# Recognition of an EthD domain by a nanobody

The site considered here, on an EthD domain-containing protein from Alphaproteobacteria, poses a problem of mixed chemistry. A helical stretch presents acidic side chains among methionines and valines, and its glycines leave the main chain open to approach. Beside it lie a strand bearing two isoleucines and a loop bearing an arginine and a proline. A binder must cover nonpolar surface while compensating any polar groups that it takes out of water.

The binder is a nanobody (VHH) of 122 residues. All structures and binding effects described here are predicted by computation, not measured at the bench.

Target sequence: MPITLQVIYPASADASFDYDYYLDSHLPLVQEHWGEMIEGVEVAKGLASGPDVPPAYLVITTITFPDMETLDKAMGEAGGVIVDDVPNFTNVRPQILIGELIHG

Starting nanobody sequence: EVQLVESGGGLVQPGGSLRLSCAASGFFFLLYHMSWVRQAPGKGLEWIGRIGILGSTDYNPSLKSLVTISRDNSKNTLYLQMNSLRAEDTATYYCARVLGGSPDPILGLNIWGQGTTVTVSS

Co-folded model of the target and the binder:
């Protein structure tokens, strides 16, 4: 059963997010360390949380792993390296959701 | 500021039990694997074990029957439960954050606490 790691960056008045760095440096770092272990990465940039409602979240990234054991291995092997890069593109404290892919 | 602060050390009699705590601050604790390491007086560092972000554990085979590592992500706290303590378990106990990037379990640690001392004596 595939397992998802969602990394969620909430919006706020003081939030900043460097999309160019994220796409050009951070995602390649993820691919460098986890590419052989992950099934995919999807990145959504927030547009809105309703009609005329600003997005509650700047970015939601979903990383799909084949199972929990692979997610744990990926975090042990390079999780610290990847998470240490977060301040280079945002001042936002990310939230996480580890989920089971039940449809897709 | 990234900090790890150990507590719970002290004097304990042989055969006793002790639970050490490690309070983490200044980083996203829930996203890091964490580790315990000890150093007996006059000896080198000895890796005790590691715990993953979802609670999976891996232990030094020589210590596996004596220790249990756990974490409470809601409190940003790492724990080490030790049982059936012996004089040879006298050491300074450190918690540390796993960076990765090395097959050596100690060389892959990038942030360390200052340690808490456990003395096992009659």
């Amino acid at each position: 059963m595939p397992i998802t790691l969602q990394v969620i960056y909430p919006a706020s008045a003081d939030a900043s997010f460097d999309y160019d760095y994220y796409l050009d440096s951070h995602l390649p770092l993820v691919q460098e360390h986890w590419g052989e272990m992950i099934e995919g990465v999807e990145v959504a940039k927030g547009l809105a949380s309703g009609p005329d409602v600003p997005p509650a979240y700047l970015v939601i990234t979903t990383i799909t792993f084949p199972d929990m054991e692979t997610l744990d291995k990926a975090m042990g092997e390079a999780g610290g390296v990847i998470v240490d890069d977060v301040p280079n593109f945002t001042n936002v404290r990310p939230q996480i959701l580890i989920g089971e892919l039940i449809h897709g | 500021e990234v900090q790890l602060v150990e507590s719970g050390g002290g004097l304990v009699q042989p055969g006793g039990s002790l639970r050490l705590s490690c309070a983490a601050s200044g980083f996203f604790f829930l996203l890091y694997h964490m580790s315990w390491v000890r150093q007996a007086p006059g000896k080198g560092l000895e890796w005790i074990g590691r715990i993953g972000i979802l609670g999976s554990t891996d232990y030094n085979p020589s210590l596996k029957s004596l220790v249990t590592i756990s974490r409470d992500n809601s409190k940003n706290t790492l724990y080490l439960q030790m049982n059936s303590l012996r004089a040879e378990d006298t050491a300074t106990y450190y918690c540390a954050r796993v960076l990765g990037g090395s097959p050596d379990p100690i060389l892959g640690l990038n942030i360390w606490g200052q340690g808490t001392t456990v003395t096992v004596s009659s």

Numbering runs sequentially along each chain and follows no antibody scheme. In the starting model, the binder's CDR1 loop reaches across the target's loop, strand and helical stretch. CDR2 gathers around target M68, D72 and M75, and CDR3 runs from target E77 to D84. Each round changes the best design so far, called the parent, and is judged against it.

## The arginine loop and the surroundings of target D72

Round 1 makes the change F28Y in CDR1, and the variant's affinity is estimated to be close to the parent's. Either ring rests against target R93 and P94, and the added hydroxyl gains no hydrogen bond to the target. The parent stays as it is.

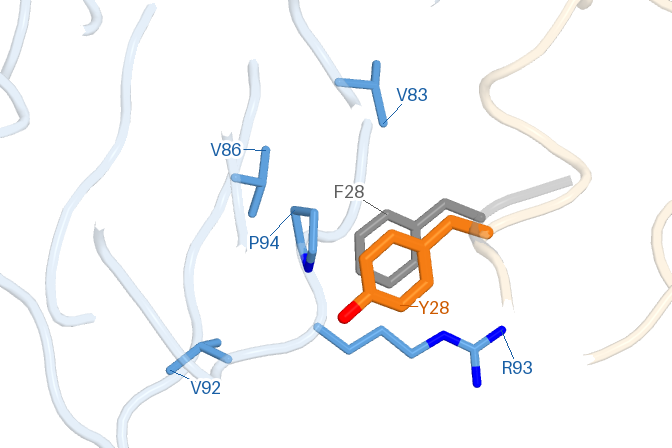
F28Y, with the old side chain in gray, the new one in orange, and target V83, V86, V92, R93 and P94 in blue. In every panel, a dashed line is a polar contact in that particular model; only those that persist from model to model count as bonds in the text.

Round 2 combines H33L in CDR1 with L99T in CDR3. In a word, the prediction is worse. Binder H33 hydrogen-bonds to both the side chain and the backbone of target D72, whereas leucine keeps only the packing against target M75 and G76. Binder T99 retains the contacts with target G80 and V81 and adds a main-chain hydrogen bond to the latter, while binder I53 picks up target I98. The lost bonds are a plausible cause, but the two changes cannot be separated, and both are dropped.

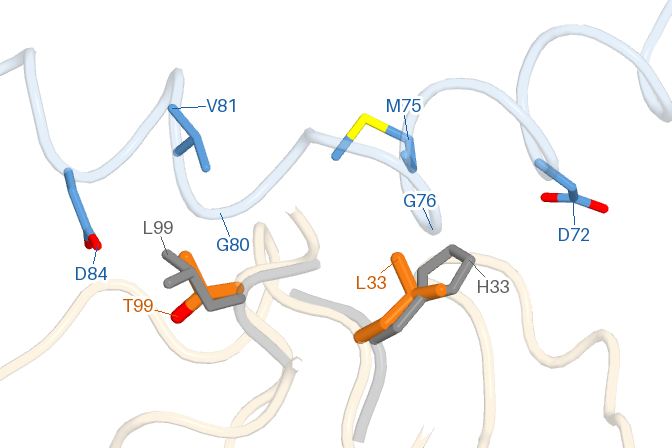
H33L and L99T, with target D72, M75, G76, G80, V81 and D84.

In round 3, with S56T in CDR2, the binder is predicted to hold the target about as tightly as before. Serine's hydrogen bond to target D72 gives way to packing by threonine on the same residue, apparently an even trade. Serine remains.

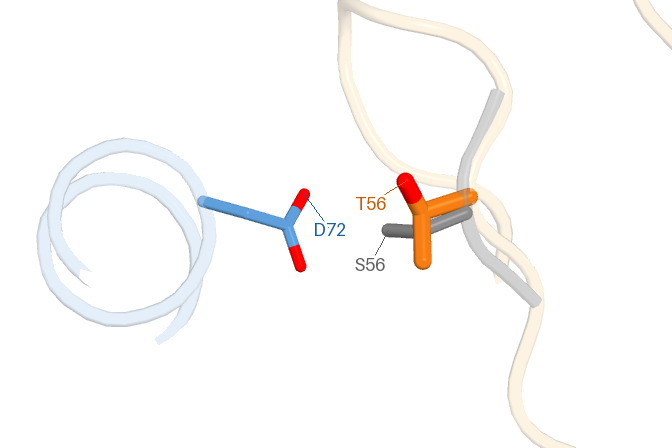
S56T beside target D72.

Round 4 tries H33P, and the predicted outcome is a loss of affinity. Proline has no hydrogen-bond donor and restricts the backbone. It loses all contact with target D72 and only grazes target M75 and G76, which suggests that it fills this space poorly. Histidine stays.

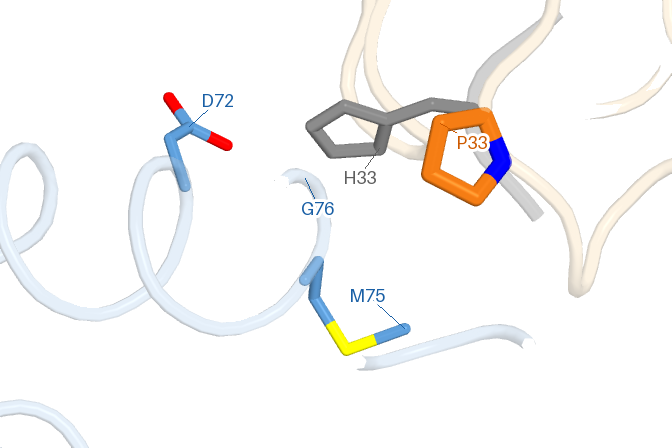
H33P, with target D72, M75 and G76.

Round 5 introduces R50L in CDR2, for an estimated affinity near that of the parent. The salt bridge to target D72 disappears, and leucine makes no lasting contact in its place. Binder H33 meanwhile exchanges its packing on that aspartate for a hydrogen bond to the backbone of target G76. This may compensate, or the ion pair may do little more than repay the cost of shedding water. The parent keeps its arginine.

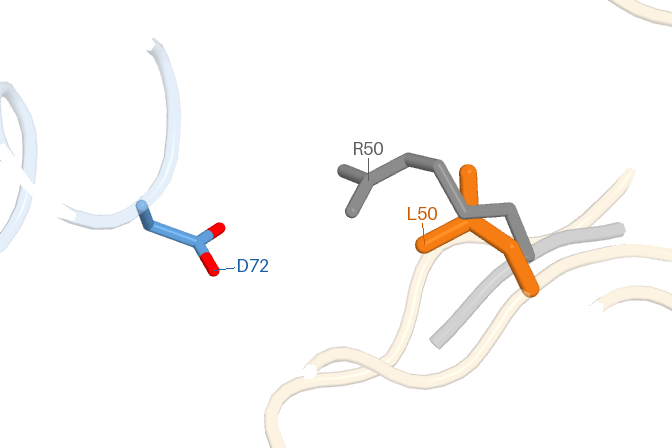
R50L, shown with target D72.

## The helical face and its flanks

Round 6 makes Y32K in CDR1. Put briefly, the prediction is far worse. Tyrosine lies over target G80 and V83 and hydrogen-bonds to target D84. Lysine could in principle pair with that aspartate, but it has no flat ring to lay against the helix. The variant cannot be placed reliably on the target, so its contacts are unknown, and it is discarded.

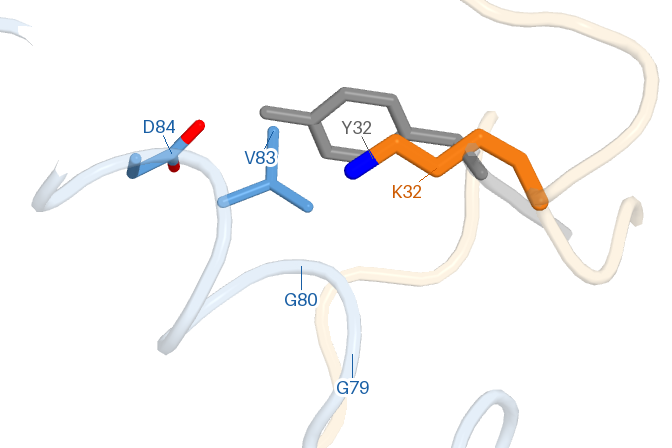
Y32K, with target G79, G80, V83 and D84.

In round 7, with F28L in CDR1 and I53W in CDR2, the binder is expected to bind less tightly. Leucine still meets target R93 and P94. Tryptophan keeps isoleucine's contacts with target L71 and M75, reaches target I98, and both touches and hydrogen-bonds to target D72. Binder H33 also gains a bond to the backbone of target G76. These richer contacts do not explain the decline, which could come from either change. Neither is kept.

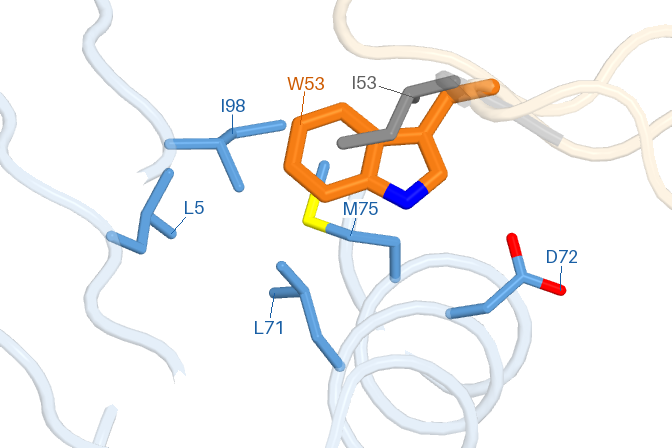
I53W among target L5, L71, D72, M75 and I98.

Round 8 pairs F28V with L99I, and the computed result is a loss of affinity. Valine touches target R93 but loses target P94. Isoleucine preserves leucine's contacts with target G80 and V81 and adds a main-chain bond to the latter. Reduced cover of the target loop is a reasonable suspect, although the pair does not isolate it. The parent is unchanged.

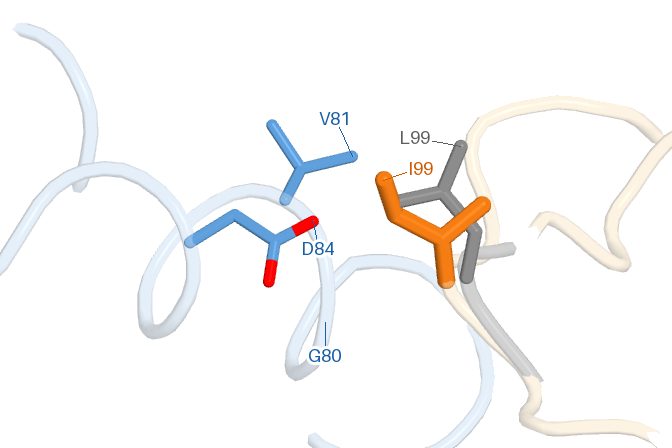
L99I, with target G80, V81 and D84.

## From the strand across to the helices

Round 9 brings L30E to CDR1, and the variant's affinity is estimated to be higher than the parent's. Leucine leans on target I96 in the strand, whereas glutamate forms a salt bridge with target R93 in the loop. Elsewhere, binder H33 stops packing against target D72. The likely reading is that a complementary charge is worth more here than a nonpolar contact. This variant becomes the parent.

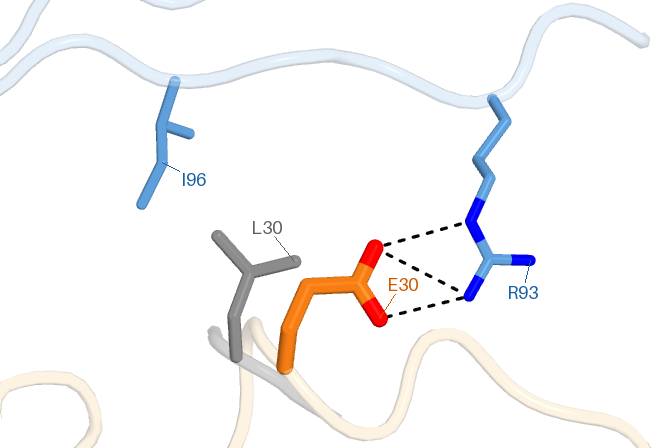
L30E, with target R93 and I96.

Round 10 makes Y32N, and the one-word forecast is worse. The short amide only brushes target G80 and V83 and lacks tyrosine's bond to target D84. Binder L99 also loses its main-chain bond to target G80. New contacts, from binder F28 to target V83 and from binder V98 to target G76, seem not to make up the difference. Together with the lysine result, this suggests that the position needs tyrosine's combination of ring and reach, and tyrosine is retained.

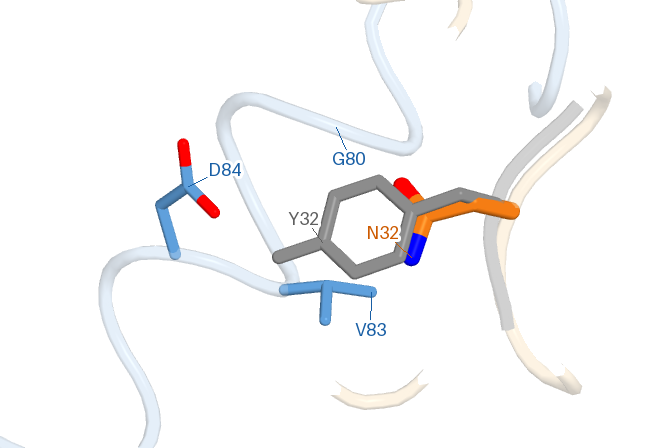
Y32N, with target G80, V83 and D84.

In round 11, with F28Y and S56Y together, the binder is predicted to bind more tightly. Binder Y28 stays against target R93 and P94, giving up a contact that phenylalanine makes with target V86 in this parent. Binder Y56 replaces serine's hydrogen bond with packing on target D72 and M68, and methionine is generally a good partner for an aromatic ring. The neutral result of F28Y in round 1 points toward S56Y, but that parent was different and S56Y is not tested alone. Both changes pass into the new parent.

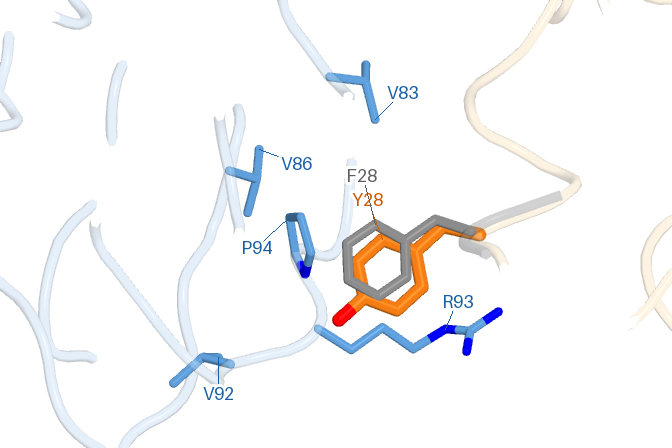
F28Y, with target V83, V86, V92, R93 and P94.

Round 12 applies H33P to this parent, and the predicted outcome is a large loss of affinity. Here histidine bonds to the side chain of target D72 and the backbones of target D72 and G76, while lying against target M75 and G76. Proline keeps only the methionine contact. Lost packing, lost polar bonds and a constrained loop may all contribute, and the change is rejected.

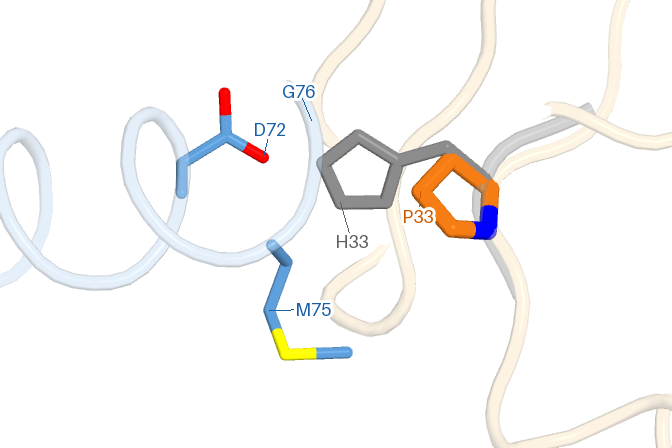
H33P beside target D72, M75 and G76.

Round 13 makes Y28T, with an estimated affinity below the parent's. Like valine earlier, threonine reaches target R93 but not P94, consistent with the value of a ring against proline. Binder H33 also trades its hydrogen bonds to the target for packing on target D72, so the effect may not be wholly local. Tyrosine stays.

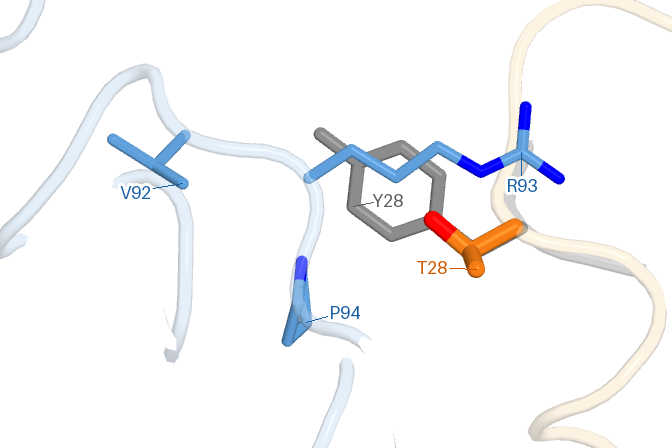
Y28T, with target V92, R93 and P94.

## Around target E77, D84 and R93

Round 14 introduces G100H in CDR3. In short, the prediction is far better. Glycine only skims target G76 and E77, and histidine does much the same while adding a light touch on target V81. Next door, binder G101 gains a main-chain hydrogen bond to target G76. Binder H33 makes the same trade as in round 13, so losing its hydrogen bonds need not be costly. Replacing a flexible glycine may steady CDR3 against the target backbone, but the contacts do not account for the size of the gain. G100H joins the parent.

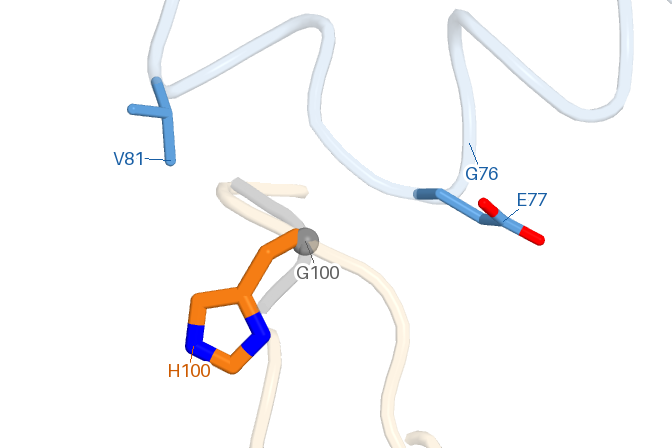
G100H, with target G76, E77 and V81.

In round 15, with R97Y in CDR3, the modelled binder holds the target less tightly. Arginine's salt bridge with target D84 becomes a hydrogen bond from a neutral tyrosine. This aspartate seems to depend on its charged partner more than target D72 does in round 5. Arginine is kept.

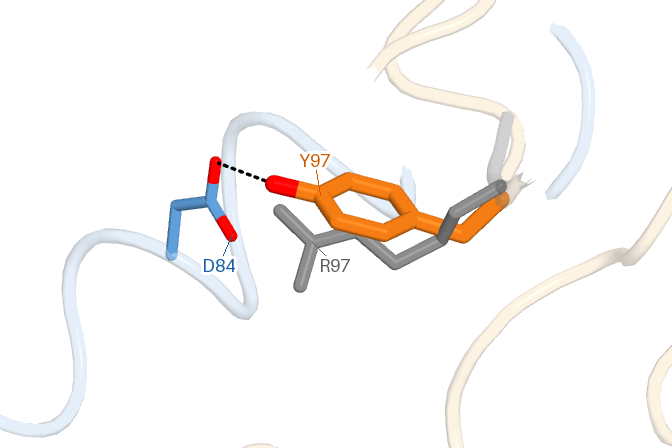
R97Y beside target D84.

Round 16 makes E30W, and the computed outcome is a large loss of affinity. Tryptophan gives up the salt bridge to target R93 and settles on target I96, as the original leucine does. Both nonpolar residues fare worse than glutamate, which supports charge pairing as the useful role of this position. The parent stands.

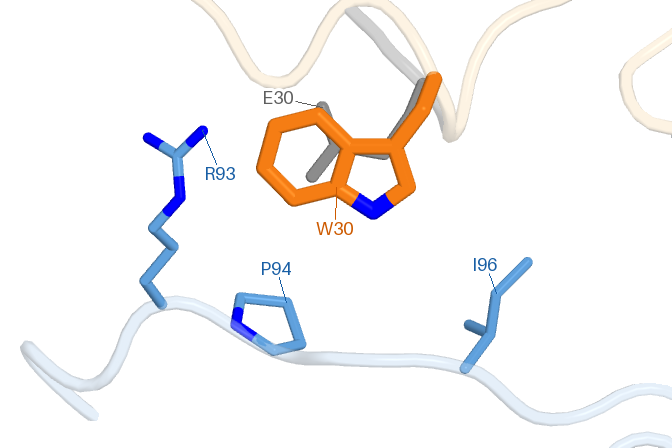
E30W, with target R93, P94 and I96.

## The interface as a whole

The best design is the one from round 14, carrying F28Y, L30E, S56Y and G100H. Its interface is modelled with confidence, and it is predicted to bind far better than the starting nanobody.

Final nanobody sequence: EVQLVESGGGLVQPGGSLRLSCAASGFYFELYHMSWVRQAPGKGLEWIGRIGILGYTDYNPSLKSLVTISRDNSKNTLYLQMNSLRAEDTATYYCARVLHGSPDPILGLNIWGQGTTVTVSS

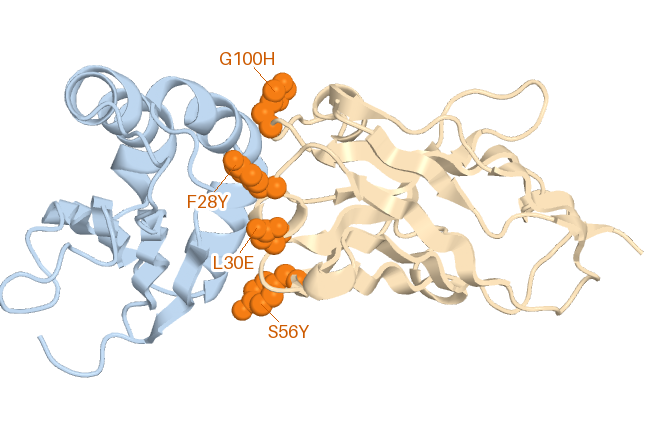
The final complex, with the target in pale blue, the binder in pale orange, and the side chains changed by F28Y, L30E, S56Y and G100H as orange spheres.

The predictions favor a binder that answers two of the target's charges, with glutamate at position 30 facing target R93 and arginine at 97 facing target D84. The salt bridge from binder R50 to target D72 appears dispensable, at least in the starting design.

They also favor rings at several binder positions: phenylalanine or tyrosine at 28 against the target's arginine and proline, tyrosine at 32 across the helical face, and histidine at 33 over target M75 and G76. Tyrosine at 56, beside target M68, is favored in company with tyrosine at 28. Histidine is strongly preferred to glycine at 100, where its neighbours L99 and G101 bond to the target's main chain. Binder L31, I53 and L54 supply nonpolar packing, although their separate contributions are untested.

The changes to avoid, on these predictions, are a nonpolar residue at binder position 30, lysine or asparagine at 32, proline at 33, a small side chain at 28, and tyrosine in place of the charge at 97. Added contacts alone are no assurance of higher predicted affinity.